Side-chain swaps in a minibinder against a Mycolicibacterium TIGR02444 family protein

A tyrosine on a helix, with leucine and isoleucine side chains of the binder gathered around it, marked the site on the target, a TIGR02444 family protein from Mycolicibacterium. All structures and effects here were computed rather than measured, with each effect resting on how a structure prediction model rated the interface.

Target sequence, possibly a single domain: MTSQESEFRQFALSVYAVDGVSSAALLLQDGTDSDVNVLLLAAYIGAVRGRAFRAQDLVAARRRTQRWNREVVRPLRDIRTRLKTGPAPAPNSATDDLREQVKALELAAELIEINELSLMPIDFEAPAATGKPADRAAEAMRSVVTVSAGRSPTPSENRAVATIAAAAGQFSEESE

Starting 64-residue binder: MKIKFEDVSYEQAAQILLDAAKNGNPDSFSFLLRQIYRKIKKNAKTPEQKKIYEEVKKLFDKVY

This is the structural model for those sequences.
Amino acid sequence: MTSQESEFRQFALSVYAVDGVSSAALLLQDGTDSDVNVLLLAAYIGAVRGRAFRAQDLVAARRRTQRWNREVVRPLRDIRTRLKTGPAPAPNSATDDLREQVKALELAAELIEINELSLMPIDFEAPAATGKPADRAAEAMRSVVTVSAGRSPTPSENRAVATIAAAAGQFSEESE
Amino acid sequence: MKIKFEDVSYEQAAQILLDAAKNGNPDSFSFLLRQIYRKIKKNAKTPEQKKIYEEVKKLFDKVY
């Protein structure tokens, strides 16, 4: 695991744990069809990496991981789901233990997908973002929200972005 | 400052999961929620923590 991959993971977990952030993320997810993982990636790129995150970057991010998701993550999820009720001899204590291992593999595959997304700023010549870390995070996140919703964010959605962006900025300043 | 994941208390982690389970769609849970869930599952040590874990488990076993 590279230091950048570890840093994004620590960023995401730390920011998500700040009061109000998980609720703000769910509001954006439900209201704008935004992926929380992508919202946090955009916040990380803006606040910590100091780069812009634009509509074309979101499209590139999704294309980067779609086969991995289809061919690895989803099949593992299907196995996990099936083992809950069958096939015979499942379910029993031994097959429940197997199912717990499949849950762990599914999570590892999702983390690989997230780490692939985190490599984008290195792979692309994205322009530098300006402003304080929180402002850079908010701008990056608004790009995700705008593309995902197909419209400008509402006032409540902008407040949700500001909540997450403030936590992102706080993380960035302490890391520097 | 309390913005490191390793410093998140058991109770805070559990509250995040309870809020998400009550208000969100479990099929759209992020890797973040799954990581937090694994944290409280693995680290329930005191009787109070085990009681909290069982409450969270009840909600998550219906959907996860």

That tyrosine, target Tyr16, met binder Ile16, Leu32, Leu33 and Ile36. The binder's opening loop lay along target Ser14, its Phe31 rested against target Leu107, Leu111 and Ile114, and its terminal Tyr64 reached target Arg80 and Arg99. Each mutant was compared with the baseline, meaning the best design up to that point.

Mutant 1. Binder glutamine 12 went to arginine in the first helix, and lysine 62 to serine in the third. The old residues had grazed target Asp19 and Lys84, respectively. The predicted effect was positive, and both swaps were kept. Arg12 formed a salt bridge with target Asp19 and hydrogen bonds to the backbone of target Ala17 and Val18, while Ser62 made a backbone hydrogen bond to target Lys84. The charge pairing plausibly helped, though neither swap was tested alone.

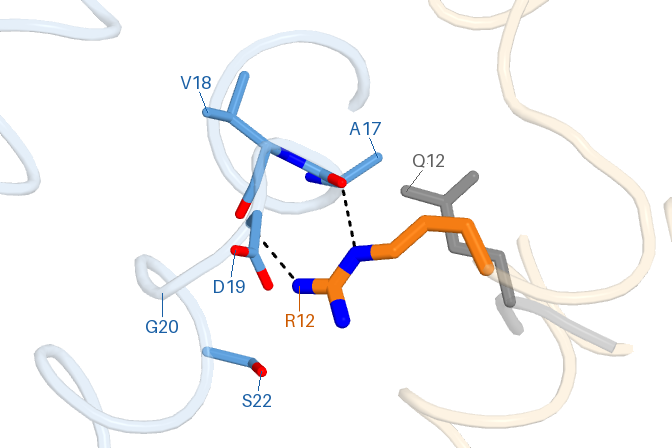
Glutamine 12 to arginine, with the old side chain gray, the new one orange, and target residues including Ala17, Val18 and Asp19 blue. In every panel, a dashed line is a polar contact in that particular model; the discussion ignores those that don't recur across predictions.

Mutant 2. The swap was leucine 33 to isoleucine, in the binder's second helix, where the leucine had only brushed target Tyr16. The modelled interface improved, making this the baseline. Ile33 settled against the tyrosine, suggesting that its branching fitted the ring better. Binder Lys2 also gained a backbone hydrogen bond to target Glu174.

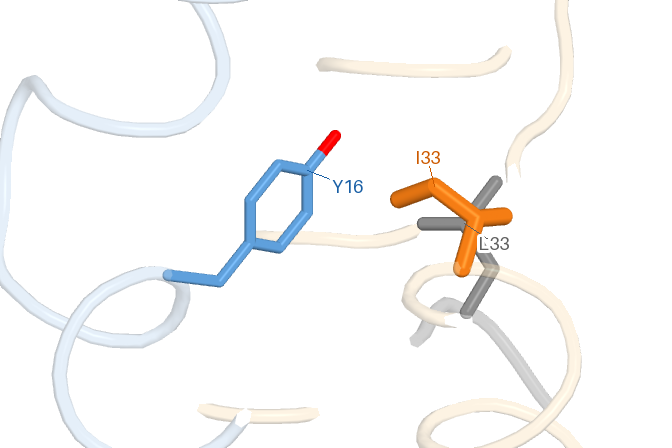
Leucine 33 to isoleucine beside target Tyr16.

Mutant 3. Binder arginine 12 went to lysine and isoleucine 33 to valine. The arginine had held target Asp19 and the neighboring backbone, and the isoleucine had leaned on target Tyr16. This was a poorer predicted binder and was dropped. Lys12 kept the salt bridge and Val33 still met the tyrosine, but the bonds to the target backbone vanished. Arginine's spread of hydrogen-bond donors may have mattered beyond its charge, although the smaller valine could have contributed.

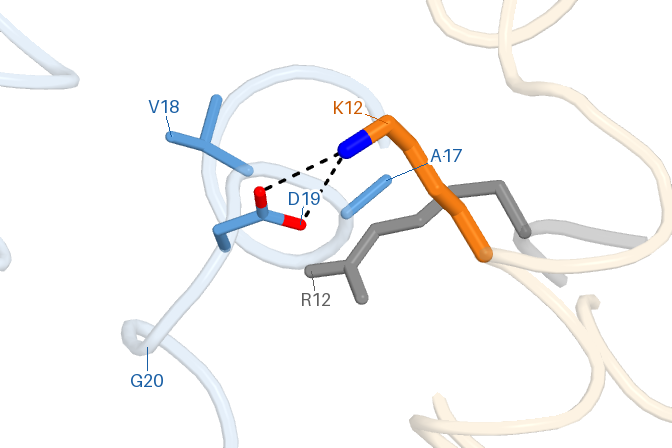
Arginine 12 to lysine near target Ala17, Val18 and Asp19.

Mutant 4. The binder's second helix took two swaps, arginine 34 to alanine and isoleucine 36 to proline. Arg34 had paired with target Glu106 and Glu110 while sitting near target Arg77 and Arg80, and Ile36 had touched target Tyr16. The predicted effect was roughly neutral, so the baseline stood. Ala34 retained contact with target Leu107, while Pro36 had no consistent partner. Relief from like-charge repulsion may have offset the lost contacts.

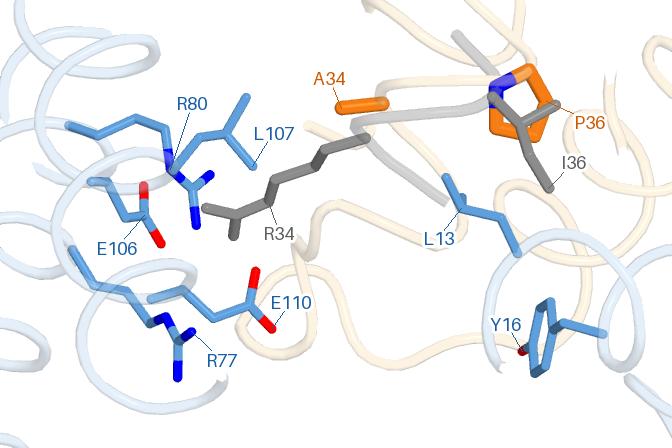
Arginine 34 to alanine and isoleucine 36 to proline, with target Tyr16, Arg77, Arg80, Glu106 and Glu110.

Mutant 5. In the binder's opening loop, lysine 2 went to methionine and isoleucine 3 to leucine. Lys2 had engaged target Glu174, and Ile3 had nestled among target Ser14, Val15, Val18, Gln170 and Phe171. The modelled interaction got weaker, and the pair was discarded. Both new residues merely skimmed the target, which suggested that this loop needed a particular fit more than general hydrophobicity.

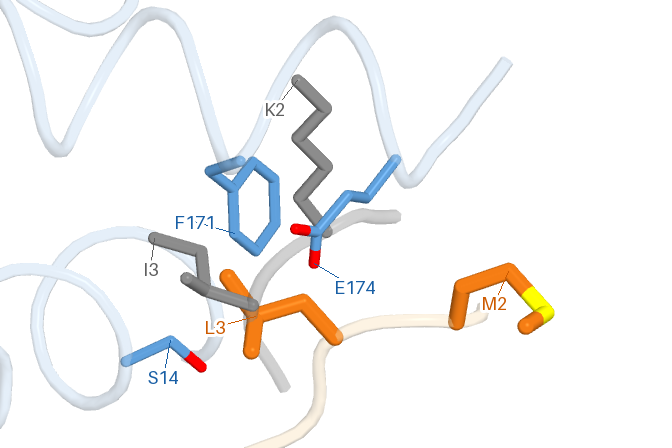
Lysine 2 to methionine and isoleucine 3 to leucine near target Ser14, Phe171 and Glu174, with the old binder laid onto the new pose.

Mutant 6. Binder isoleucine 3 went to proline and phenylalanine 31 to lysine. Ile3 had occupied the patch around target Val18 and Phe171, while Phe31, on the second helix, had contacted target Asn37, Glu110, Leu111 and Ile114. The pair was computed to be strongly unfavorable and was rejected. The binder could no longer be placed reliably. Proline may have distorted the loop, or lysine's charge may have been costly on a largely nonpolar patch.

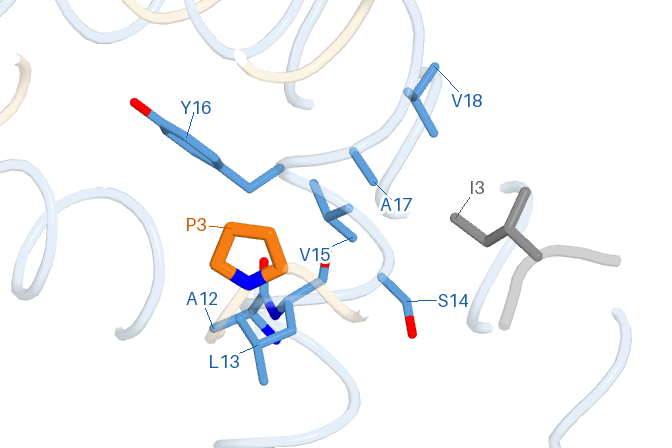
Isoleucine 3 to proline, laid onto the earlier design's pose beside target Ser14, Val15 and Val18.

Mutant 7. Binder phenylalanine 31 was swapped to leucine alone, removing the ring that had met target Asn37, Glu110, Leu111 and Ile114. The modelled interface deteriorated, so Phe31 stayed. Leu31 touched target Leu107, Leu111 and Ile114 and made a backbone hydrogen bond to target Asn37. Hydrophobic character was apparently not enough, and the lost packing against target Glu110 may have counted.

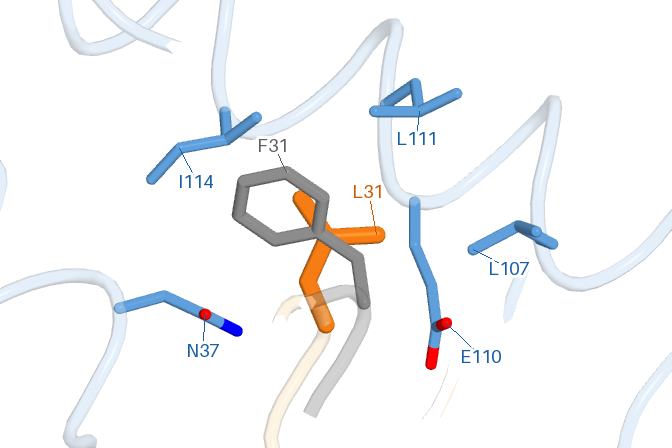
Phenylalanine 31 to leucine among target Asn37, Leu107, Glu110, Leu111 and Ile114.

Mutant 8. Binder phenylalanine 5 went to leucine and leucine 32 to histidine. Phe5, in the opening loop, had engaged target Leu13 and Ser14, and Leu32, on the second helix, had sat among target Ala12, Leu13, Tyr16 and Leu40. The predicted effect was sharply negative, and neither swap survived. No dependable bound arrangement emerged. A polar histidine in such hydrophobic surroundings was a likely cause, but could not be separated from the loss of the Phe5 ring.

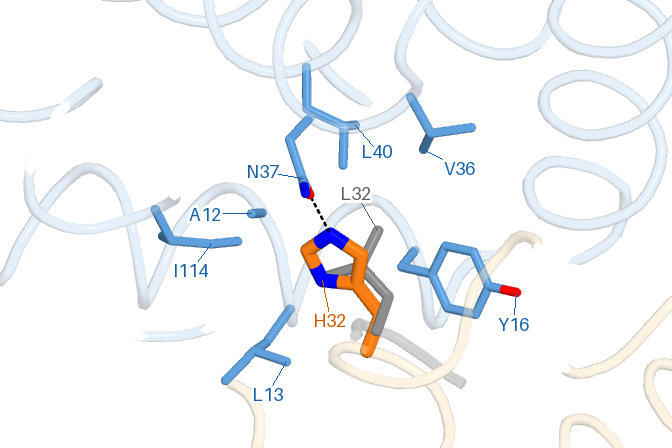
Leucine 32 to histidine amid target Ala12, Leu13, Tyr16 and Leu40.

Mutant 9. The binder swaps were leucine 18 to isoleucine and phenylalanine 31 to glycine. Leu18, in the first helix, had made no lasting target contact, whereas Phe31 had covered target Leu111 and Ile114. The result was a much poorer predicted binder, and it was set aside. Its position on the target was uncertain. Glycine probably gave up packing and loosened the helix, though Ile18 might also have disturbed the binder's fold.

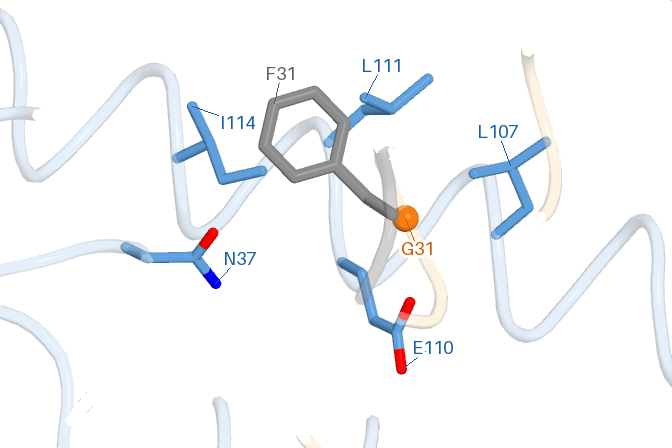
Phenylalanine 31 to glycine facing target Asn37, Glu110, Leu111 and Ile114.

Mutant 10. Isoleucine 16 went to arginine in the binder's first helix, and serine 30 to asparagine in its second. Ile16 had rested on target Ala17, and Ser30 had just reached target Glu110. The modelled interaction became far weaker, leaving the baseline in place. There was no trustworthy complex to inspect, but forcing a long, charged side chain into a small nonpolar contact was one plausible explanation.

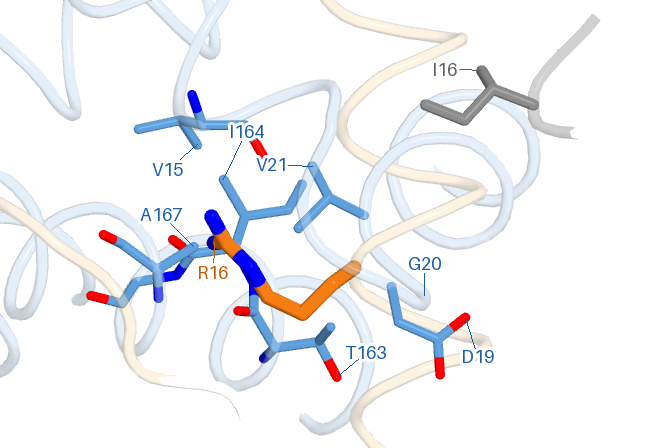
Isoleucine 16 to arginine, laid onto the earlier design's pose, with target Val15, Asp19, Val21 and Ile164.

Mutant 11. Binder asparagine 25 went to alanine and glutamine 35 to leucine. Asn25, in a loop, had lacked a regular partner, while Gln35, on the second helix, had lain against target Leu13. The pair was computed to be favorable and entered the baseline. Leu35 spanned target Arg9, Leu13 and Leu107. Ala25 made only glancing contacts, but its neighbor Pro26 now met target Ala25 and Leu26. Better nonpolar packing at either place could have explained the gain.

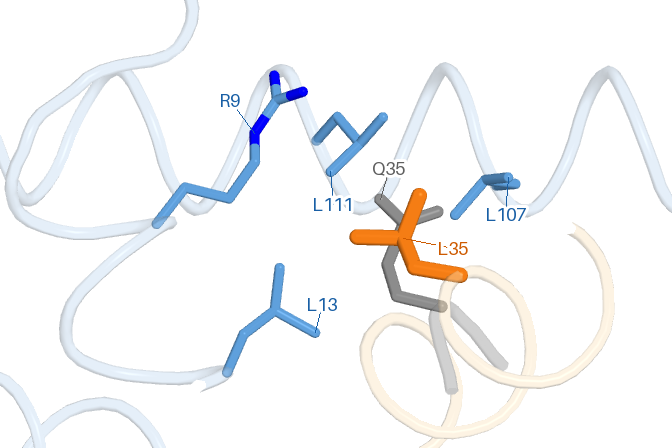
Glutamine 35 to leucine near target Arg9, Leu13 and Leu107.

Mutant 12. Binder leucine 35, which had bridged target Arg9, Leu13 and Leu107, was swapped to arginine. The predicted effect was negative, and the leucine was retained. Arg35 found a salt bridge with target Glu5 and still touched target Leu13, but binder Phe29 lost its contacts with target Tyr16, Ala25 and Val36. The new ion pair seemingly did not repay the lost packing.

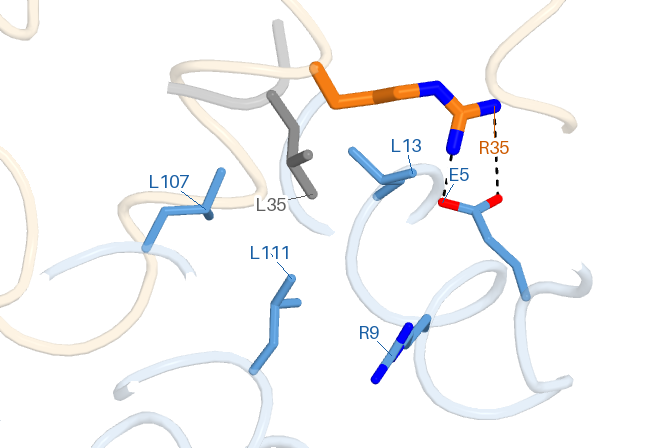
Leucine 35 to arginine with target Glu5, Arg9, Leu13 and Leu107.

Mutant 13. Binder serine 30 went to alanine and phenylalanine 31 to glycine. In this baseline, Ser30 had hydrogen-bonded to target Glu110, and Phe31 had pressed against target Glu110 and Ile114. The modelled interface deteriorated, and neither swap was kept. Ala30 made only faint contacts, Gly31 offered a backbone hydrogen bond to target Glu110, and binder Leu32 slipped off target Tyr16. Losing the hydroxyl, the ring or both may have been responsible.

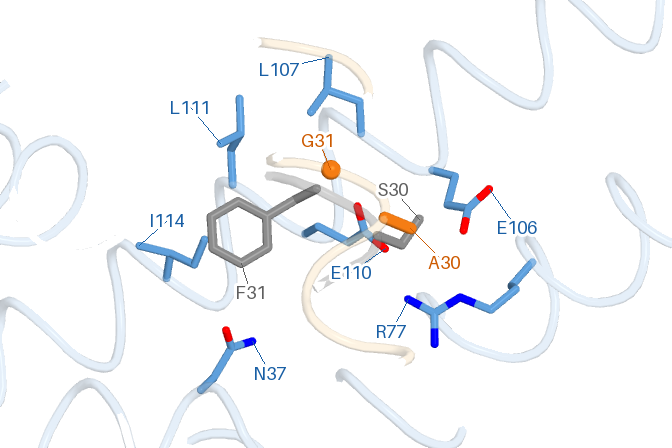
Serine 30 to alanine and phenylalanine 31 to glycine near target Arg77, Glu110 and Ile114.

Mutant 14. The swap was proline 26 to glutamate, in the loop before the binder's second helix, where proline had tucked against target Ala25, Leu26 and Val36. A poorer predicted binder resulted, so Pro26 remained. Glu26 found no stable contact, and binder Phe29 lost target Tyr16 and Ala25. A compact, rigid ring probably suited this nonpolar surface better than a flexible acid.

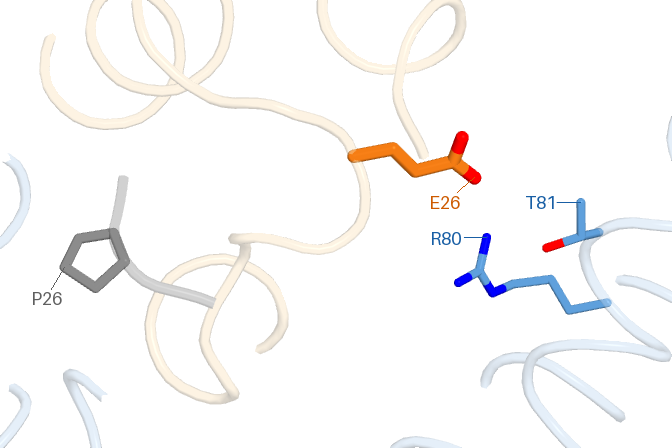
Proline 26 to glutamate with target Arg80 and Thr81, the old binder laid onto the new pose.

Mutant 15. Binder phenylalanine 31, still against target Glu110 and Ile114, went to valine. The modelled interaction was essentially unchanged, and the swap was not adopted. Val31 kept those contacts and added target Leu111, while binder Ser28 engaged target Val36 and Asn37. Binder Arg12 lost its salt bridge. Gains and losses may have balanced, but the contacts did not clearly explain why valine was tolerated when leucine, on an earlier baseline, was not.

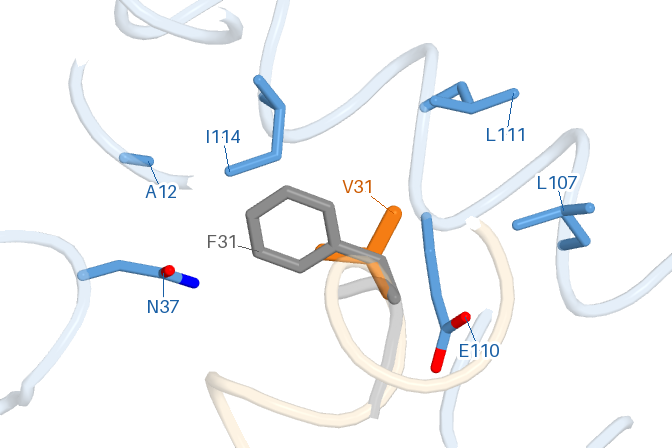
Phenylalanine 31 to valine beside target Asn37, Glu110, Leu111 and Ile114.

Mutant 16. Binder arginine 12 went to methionine and alanine 25 to leucine. Arg12 had bonded to target Asp19 and the backbone of target Ala17, and Ala25 had lightly touched target Tyr16, Ser22 and Leu26. The combination was computed to be very unfavorable and was abandoned. The prediction settled on no credible placement. Methionine could not supply arginine's polar bonds, and leucine may have crowded the loop, so either could have been the cause.

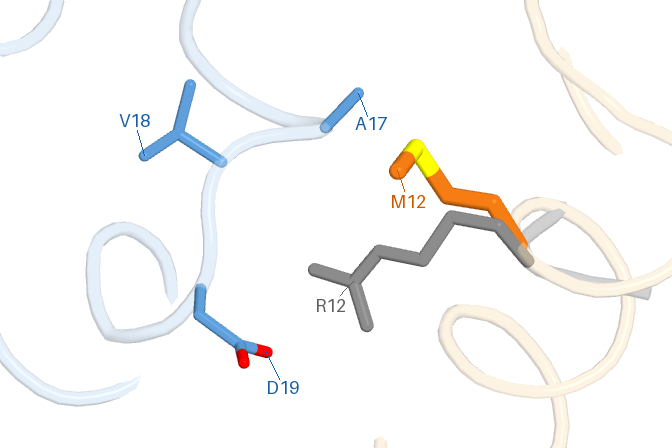
Arginine 12 to methionine, laid onto the earlier design's pose near target Ala17, Val18 and Asp19.

Mutant 17. Binder phenylalanine 31 was swapped to tryptophan at its contact with target Glu110 and Ile114. The modelled interaction got much stronger, and this mutant became the baseline. Trp31 preserved those contacts, extended to target Arg9, Ala12 and Asn37, and hydrogen-bonded to that asparagine. The indole probably suited this partly polar pocket because it combined a broad packing surface with a hydrogen-bond donor.

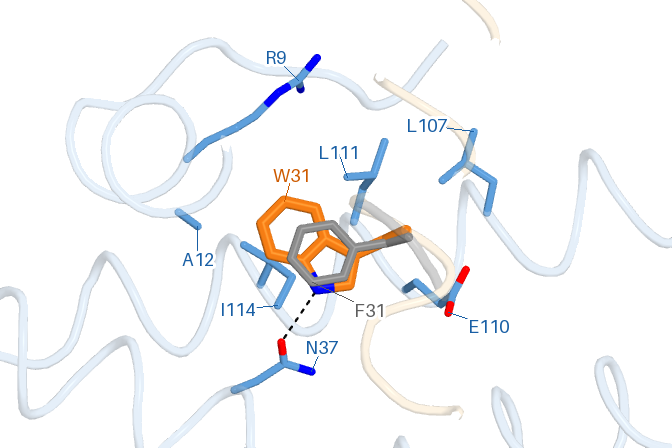
Phenylalanine 31 to tryptophan among target Arg9, Ala12, Asn37, Glu110 and Ile114.

Mutant 18. At the binder's amino terminus, methionine 1 went to serine and lysine 2 to valine. Met1 had grazed target Gln170, and Lys2 had lain along target Glu173 and Glu174. The predicted effect was negative, and the baseline held. Ser1 and Val2 both made only marginal contact. Removing a long, positive side chain from beside these glutamates was a plausible cause, though the serine's share was unknown.

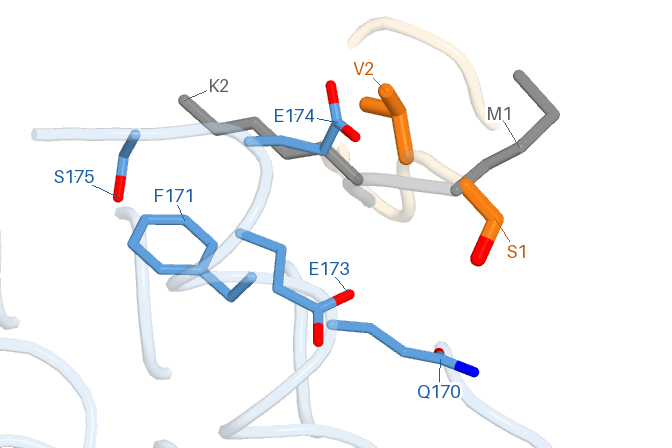
Methionine 1 to serine and lysine 2 to valine near target Gln170, Glu173 and Glu174.

The best design overall was mutant 17, a far better predicted binder than the start, with a confidently modelled interface. Its accumulated swaps gave it Arg12, Ala25, Trp31, Ile33, Leu35 and Ser62.

Final binder sequence: MKIKFEDVSYERAAQILLDAAKNGAPDSFSWLIRLIYRKIKKNAKTPEQKKIYEEVKKLFDSVY

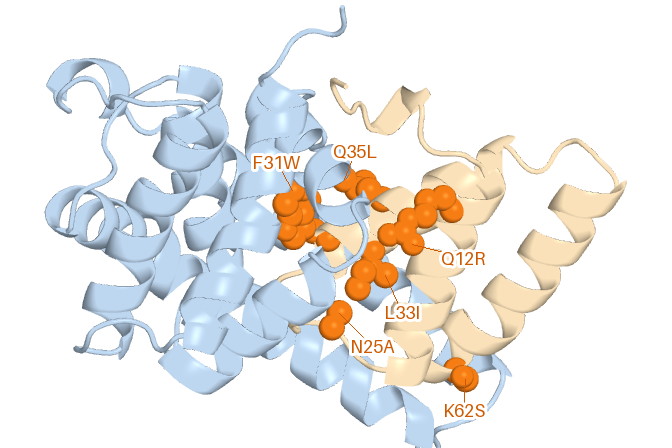
The whole final complex, with the target pale blue, the binder pale orange, and side chains that differ from the start as orange spheres.

Against this target, the predictions favored a hydrophobic face on the binder's second helix and the loop before it. Tryptophan at binder position 31 gave the clearest single gain, reaching from target Ala12 to Ile114 and bonding to target Asn37. Binder Phe29, Leu32 and Ile33 gathered around target Tyr16, with isoleucine preferred to leucine at 33. Binder Leu35 covered target Leu13, and binder Pro26 fitted the patch at target Leu26 and Val36.

Toward the edges, where the evidence came from paired swaps, the predictions favored binder Arg12 near the backbone of target Ala17, binder Ile16 against that alanine, binder Ile3 against target Phe171, and binder Lys2 beside the target's acidic tail. The binder's Arg34 and Ile36 appeared more dispensable, at least when replaced together.

The predictions argued against charge at the binder's nonpolar contacts, directly for glutamate at 26 and arginine at 35, even though the latter gained a salt bridge. Leucine at 31 was also disfavored on its own. Glycine or lysine at 31, histidine at 32, arginine at 16, proline at 3, and methionine at 12 with leucine at 25 all appeared only in unfavorable pairs, making them choices to avoid on less direct evidence.